A phenylalanine sitting just ahead of a helical proline is the landmark of this site, which lies on a helix-turn-helix transcriptional regulator from Pseudomonadota. The binder was a nanobody, numbered here sequentially along its chain. All structures and outcomes came from computation, and nothing was measured at the bench.

Target sequence: MHLSTSQTRALRDVMRLMADATDADALREQLALPMLDLMGADTYVSFVWNGTQQRFERVKSINISQDNLRAWDEHYRFVDPLTFPMMERRRPTVATQILRQPELMRTEFFNDFLQRDRMYWGVNVYAYAGDECVGDLRIWRQHHRGNFDSNEIEVLRMVEPALAAALARLRWQSHLAPPPAEDERAEDLLQRHARLSQREAEVAWLVACGCPDKLIAQRLSVGHPTVRFHLANAFRKFQTDNRAQLAARVQSVLDAHRRESGAAVRVQQPH

Starting nanobody: QVQLQESGGGLVQPGGSLRLSCAASGTSSIIPNMGWYRQAPGKERELVASITIGGVPVYAESVEGRFTISRDNVKNTLYLQMNSLKPEDTAMYYCRDMPRGSWGQGTQVTVSS

Computed backbone of the complex, before any changes:
Amino acid sequence: MHLSTSQTRALRDVMRLMADATDADALREQLALPMLDLMGADTYVSFVWNGTQQRFERVKSINISQDNLRAWDEHYRFVDPLTFPMMERRRPTVATQILRQPELMRTEFFNDFLQRDRMYWGVNVYAYAGDECVGDLRIWRQHHRGNFDSNEIEVLRMVEPALAAALARLRWQSHLAPPPAEDERAEDLLQRHARLSQREAEVAWLVACGCPDKLIAQRLSVGHPTVRFHLANAFRKFQTDNRAQLAARVQSVLDAHRRESGAAVRVQQPH
Amino acid sequence: QVQLQESGGGLVQPGGSLRLSCAASGTSSIIPNMGWYRQAPGKERELVASITIGGVPVYAESVEGRFTISRDNVKNTLYLQMNSLKPEDTAMYYCRDMPRGSWGQGTQVTVSS
């Protein structure tokens, strides 16, 4: 591996930022420019994965528009063929290791999202503490810069363990929490806590997520009257009069469980 | 916990076809990305194919053009159509909820003459 003088300085700056960091979100923001310098790249995006809600959140970015980030969150994340195959590799991954560039260029994801902000070549790092993804770096180049090579992957392999360690420490410090217990589905908790049937728990959870009855019926493969039947039963068992009250009671149960066990029970987003 | 149940494996001759299914239960949330993996004896599990909610697939080079991944979001079921099977496709095949990292029990595919 050979680093230029400027790359060596950028790497040193990145490592110092991680060593000195006192806040995870601030670190991910401060890493942006040094990481772009280190990688000879144009676009930086960093998210935190919320495993309970199954969403990426708390974005930090350079050279991608807020409109395009919103479009990703609302639509393109569902047709993103790269993120989860890259994420599961547990090592720095160039996008062309997942899809050849011509194949990627034929997708809606490339043409309507990536190209809008000139994201042509990409490499992602998903930092893990155990089985938990604690943050990511998504670093993209315009076409003229050429793809990332093995030297740049080696650089990221040097950075990735330090990033994971830093983000893991900062997450624990901010929460003052015991080690997390195994995650539990919200529906299973609701079924035990409020003596809901399985269907009643599924309906109550989807209501708390904001799902309309039509979508609930579709997801559970039942008719609208069946959804309303289970919802009425959930209202009775929670002693609530409407959907807003039910949603609040469901959240109260989840919050109480979180306080009692110290385990995260994530609210999952409907789509 | 998400529970995944694979089915459809079996013994076939080279050039034959099989269709694998994976039923997901224990969740009403949409799984953003699901995948098929395989593991031959003495080897690591490898990604065979993955698919997004919107139906965008990714294939391993070794199976591209022969295998087709699909999903039914209403039934919460993942499929793998396997055509032109080769002896090197012999493996235990696993379904995965990729974001959560959950695995099924697996279904055996054996390709031999």

That landmark, target Phe84, initially met Asn33 of the binder's CDR1 and Met98 and Pro99 of CDR3. CDR2 lay along a largely nonpolar patch including target Phe78, Val79 and Pro81, while binder Tyr37 and Arg96 engaged target Glu88. Each trial mutated the best binder so far, the parent sequence, and was compared with it.

The first trial, I53L in CDR2, was a predicted gain. Ile53 had packed against target Phe78, whereas Leu53 formed a backbone-to-backbone hydrogen bond with it. Moving the branch away from the main chain may have let the backbones approach. Leu53 was kept.

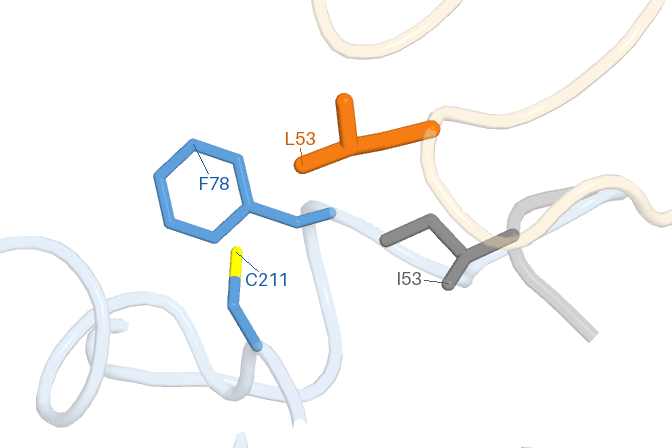
I53L beside target Phe78 and Cys211, with the old side chain gray, the new one orange and target residues blue. Only one of the repeated predictions is pictured each time, with dashes for its possible hydrogen bonds; the description keeps to bonds found in a majority of the models.

P57D, also in CDR2, was expected to hurt. Pro57 had only grazed target Leu99, and aspartate found no lasting partner. So small a contact change explains little, though proline may have been shaping the loop.

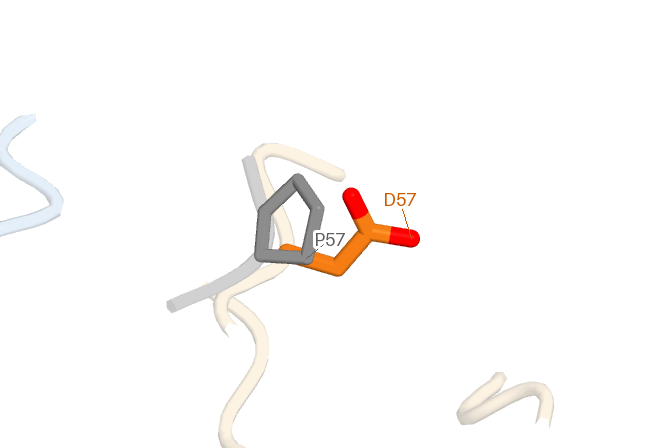
P57D, with no target residue near enough to draw.

Pairing S28N with N33R in CDR1 brought a large predicted loss. Ser28 had made no stable contact, Asn33 had rested on target Phe84, and the variant could not be placed reliably. A long, charged arginine may have crowded that ring, but the two mutations were not separated.

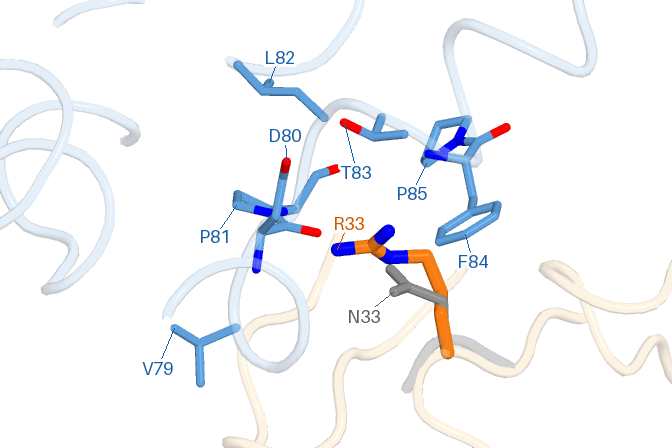
N33R overlaid on the parent pose, near target Pro81, Phe84 and Pro85.

T52F in CDR2 was expected to hurt badly. Thr52 had nestled against target Val79 and Pro81, and with phenylalanine no credible complex emerged. The space was probably too tight for a ring.

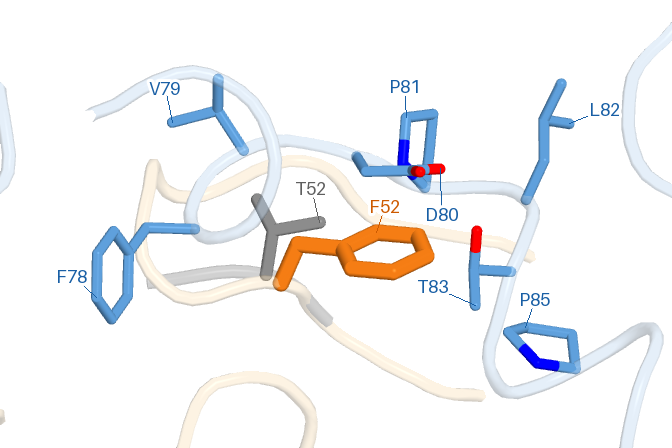
T52F overlaid on the parent pose, with target Val79, Asp80 and Pro81.

N33H in CDR1 together with P99Q in CDR3 gave a predicted gain. Both old residues had packed on target Phe84, and both replacements kept that contact. His33 added packing on target Phe78 and a hydrogen bond to the Arg77 backbone. Gln99 reached target Trp49 and Gln54, hydrogen bonding to the latter's backbone. The pose shifted, and target Pro85 traded binder Met98 for Val58. Both new side chains can lie against rings while donating hydrogen bonds, which plausibly suited this surface. Neither could be credited alone, and both were carried forward.

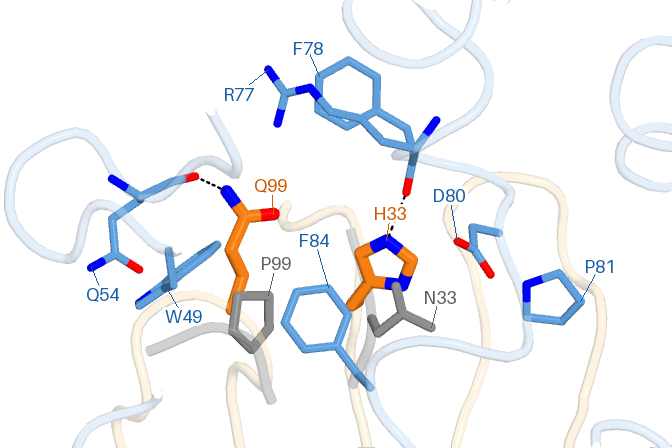
N33H and P99Q among target Trp49, Gln54, Arg77, Phe78 and Phe84.

G54D in CDR2 was expected to help. Where glycine had just brushed target Val79, aspartate packed against it, and the pose moved again. The added contact may have outweighed the cost of bringing a negative charge near target Glu108. Asp54 joined the parent sequence.

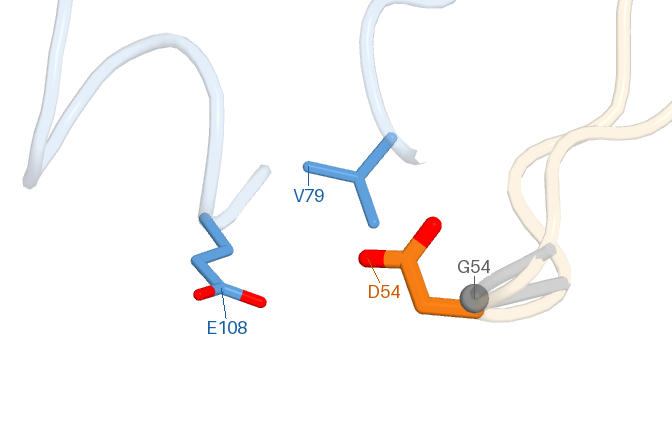
G54D with target Val79 and Glu108.

The next trial combined L53I with R96L in CDR3, for a predicted loss. Ile53 still packed on target Phe78 but lacked the backbone hydrogen bond. Leu96 gave up the salt bridge to target Glu88 and gained nothing in exchange. Either could have been responsible, especially as isoleucine had already trailed leucine at 53.

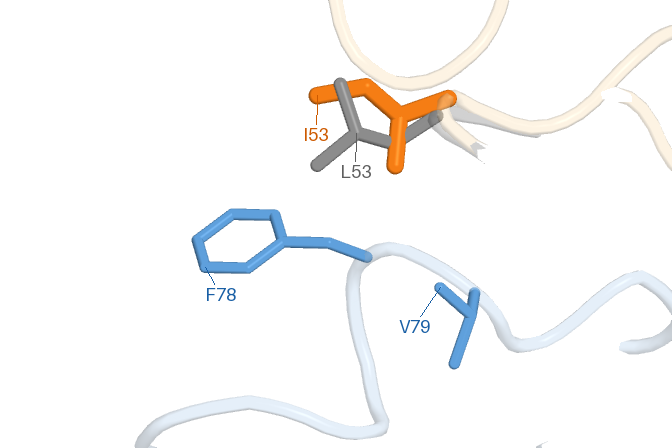
L53I beside target Phe78 and Val79.

S50D with L53S, both in CDR2, produced a large predicted loss. Ser50 had lightly touched target Pro85, while Leu53 had both packed on and hydrogen bonded to target Phe78. With no trustworthy pose for the variant, this trial could not apportion blame.

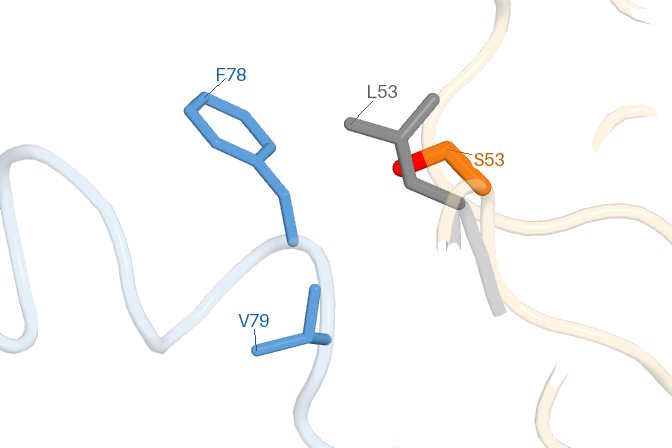
L53S overlaid on the parent pose, next to target Phe78 and Val79.

S50D alone was also expected to hurt severely. It again left no dependable pose, so the aspartate was sufficient to account for the previous result. A carboxylate beside target Pro85 would probably shed water without finding a partner.

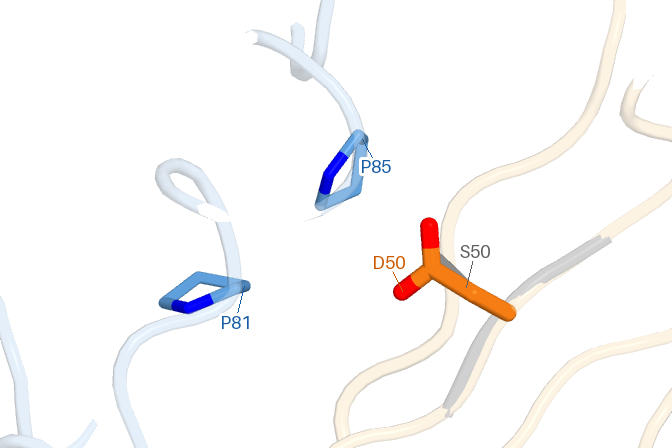
S50D overlaid on the parent pose, by target Pro81 and Pro85.

For L53Q plus D54P, the prediction was a steep loss. The parent residues had held target Phe78 and Val79, but the variant had no convincing placement. Proline may have distorted the loop beside the backbone hydrogen bond, although glutamine could also have contributed.

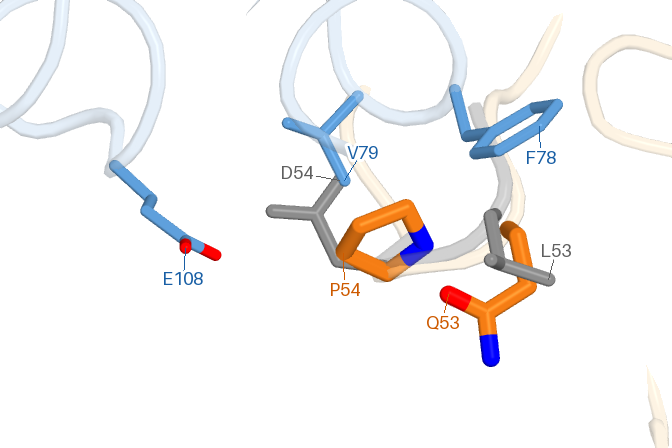
L53Q and D54P overlaid on the parent pose, with target Phe78, Val79 and Glu108.

S50T with L53S came out neutral in the prediction. Thr50 packed on target Pro85 more fully than serine had, and framework Leu47 picked up target Glu88. Ser53 lost the packing on target Phe78 but retained the backbone pairing and added another hydrogen bond to that backbone. Leucine was thus dispensable in this combination, perhaps through compensation. The parent sequence stayed.

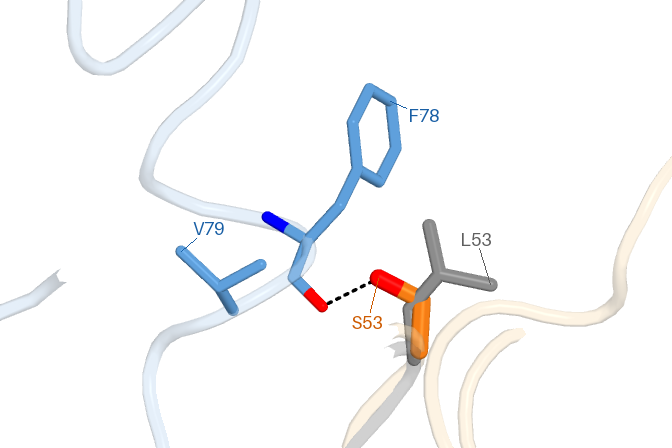
L53S facing target Phe78 and Val79.

A heavy predicted loss followed T52H. Threonine's fit against target Val79 and Pro81 gave way to an unresolved complex. A polar ring had fared like a nonpolar one, suggesting that size was the problem.

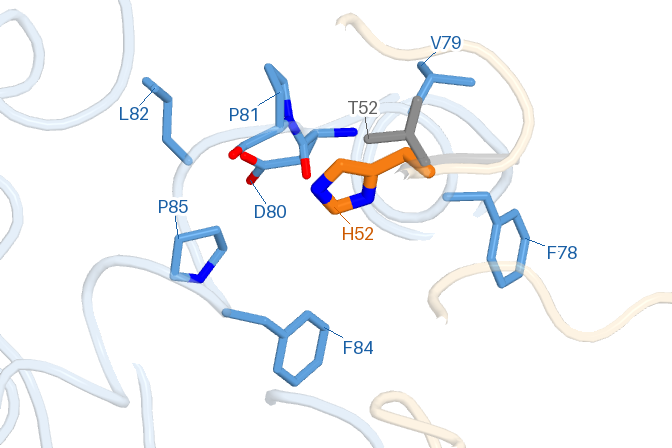
T52H overlaid on the parent pose, near target Val79, Pro81 and Phe84.

R100L in CDR3 was expected to make no real difference. Binder Arg100 had packed on target Gln54 and made a backbone hydrogen bond to it, and leucine kept only the packing. Neither that bond nor the charge seemed essential, but the mutation was not adopted.

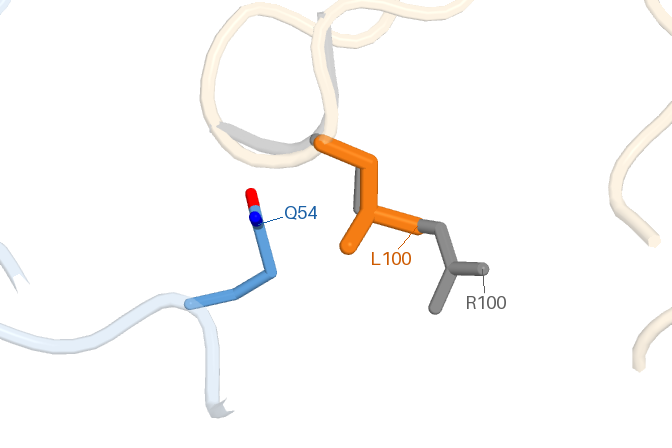
R100L against target Gln54.

D54Y was expected to do considerable harm. It removed the like charge near target Glu108, yet replaced aspartate's packing on target Val79 with no reliable pose at all. Since glycine and aspartate had both been accommodated, tyrosine was probably too bulky.

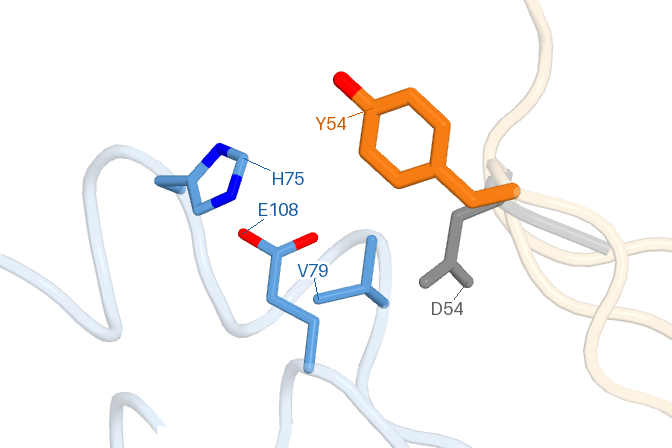
D54Y overlaid on the parent pose, with target His75, Val79 and Glu108.

M98D in CDR3 registered a predicted loss. Aspartate still touched target Phe84, as methionine had, but the hydrogen bond from framework Tyr37 to target Glu88 disappeared. A carboxylate is a poor match for an aromatic face and may also have repelled that glutamate.

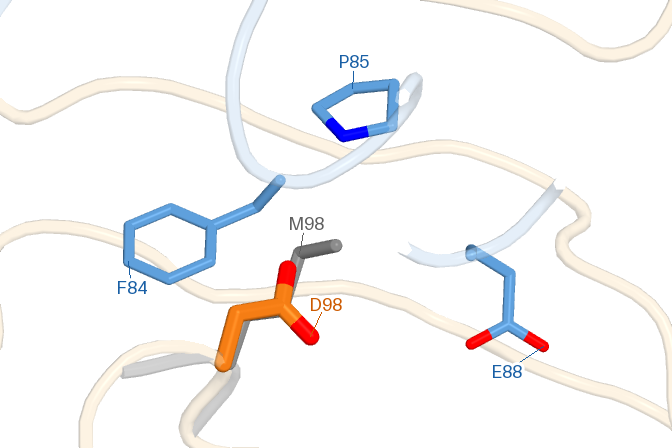
M98D with target Phe84, Pro85 and Glu88.

P57Y was expected to hurt. Tyrosine skimmed target Leu99 just as proline had, so the contacts offered no explanation.

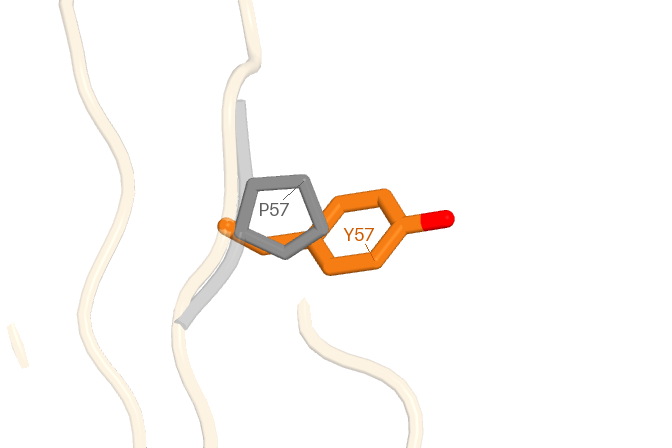
P57Y, with no target residue within drawing range.

P57G with V58I in CDR2 left the prediction essentially unchanged. Gly57 remained in marginal contact with target Leu99. Ile58 preserved valine's packing on target Pro85, Ile98 and Leu99 and added Pro81. That extra reach may have offset a cost of losing proline, or both mutations may have been harmless. Neither was kept.

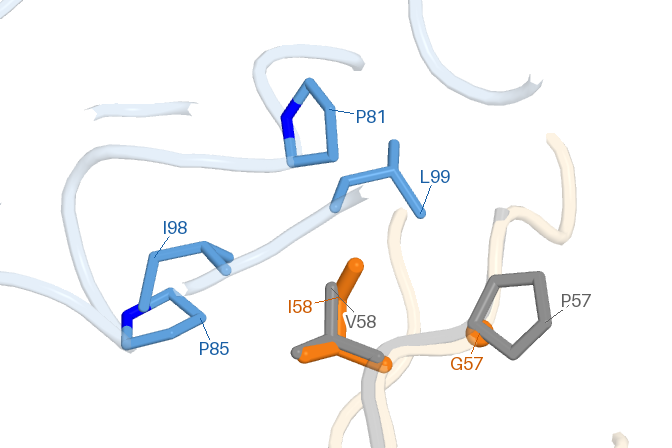
P57G and V58I with target Pro81, Pro85, Ile98 and Leu99.

The best design overall carried N33H, I53L, G54D and P99Q. It was predicted to be far better than the start, with a confidently modelled interface.

Final nanobody: QVQLQESGGGLVQPGGSLRLSCAASGTSSIIPHMGWYRQAPGKERELVASITLDGVPVYAESVEGRFTISRDNVKNTLYLQMNSLKPEDTAMYYCRDMQRGSWGQGTQVTVSS

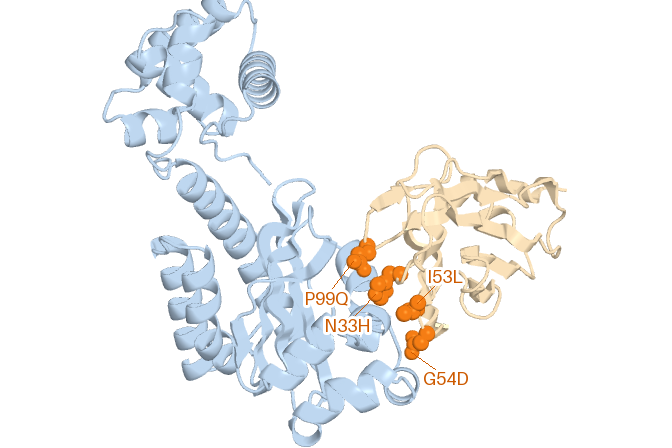
The final complex, with the target pale blue, the binder pale orange and side chains that differ from the start as orange spheres.

For this target, the predictions favored covering Phe78 and Phe84 while hydrogen bonding to nearby exposed backbone. On the binder, that meant His33 and Gln99 as a pair, nonpolar Met98, and a residue at 53 that allowed backbone pairing with target Phe78, as leucine did. They favored compact side chains elsewhere in CDR2: serine or possibly threonine at 50, threonine at 52, aspartate at 54, proline at 57, and a branched aliphatic residue at 58 facing target Pro85, Ile98 and Leu99.

Binder Tyr37 and Arg96 supplied polar partners for target Glu88, and binder Glu64 formed a salt bridge with target Arg100, though none was tested alone. Binder position 100 tolerated leucine. The predictions argued against rings at 52, tyrosine at 54 or 57, and aspartate at 50, 57 or 98. Arginine at 33, leucine at 96, glutamine at 53 and proline at 54 were also suspect, but each appeared only alongside another mutation.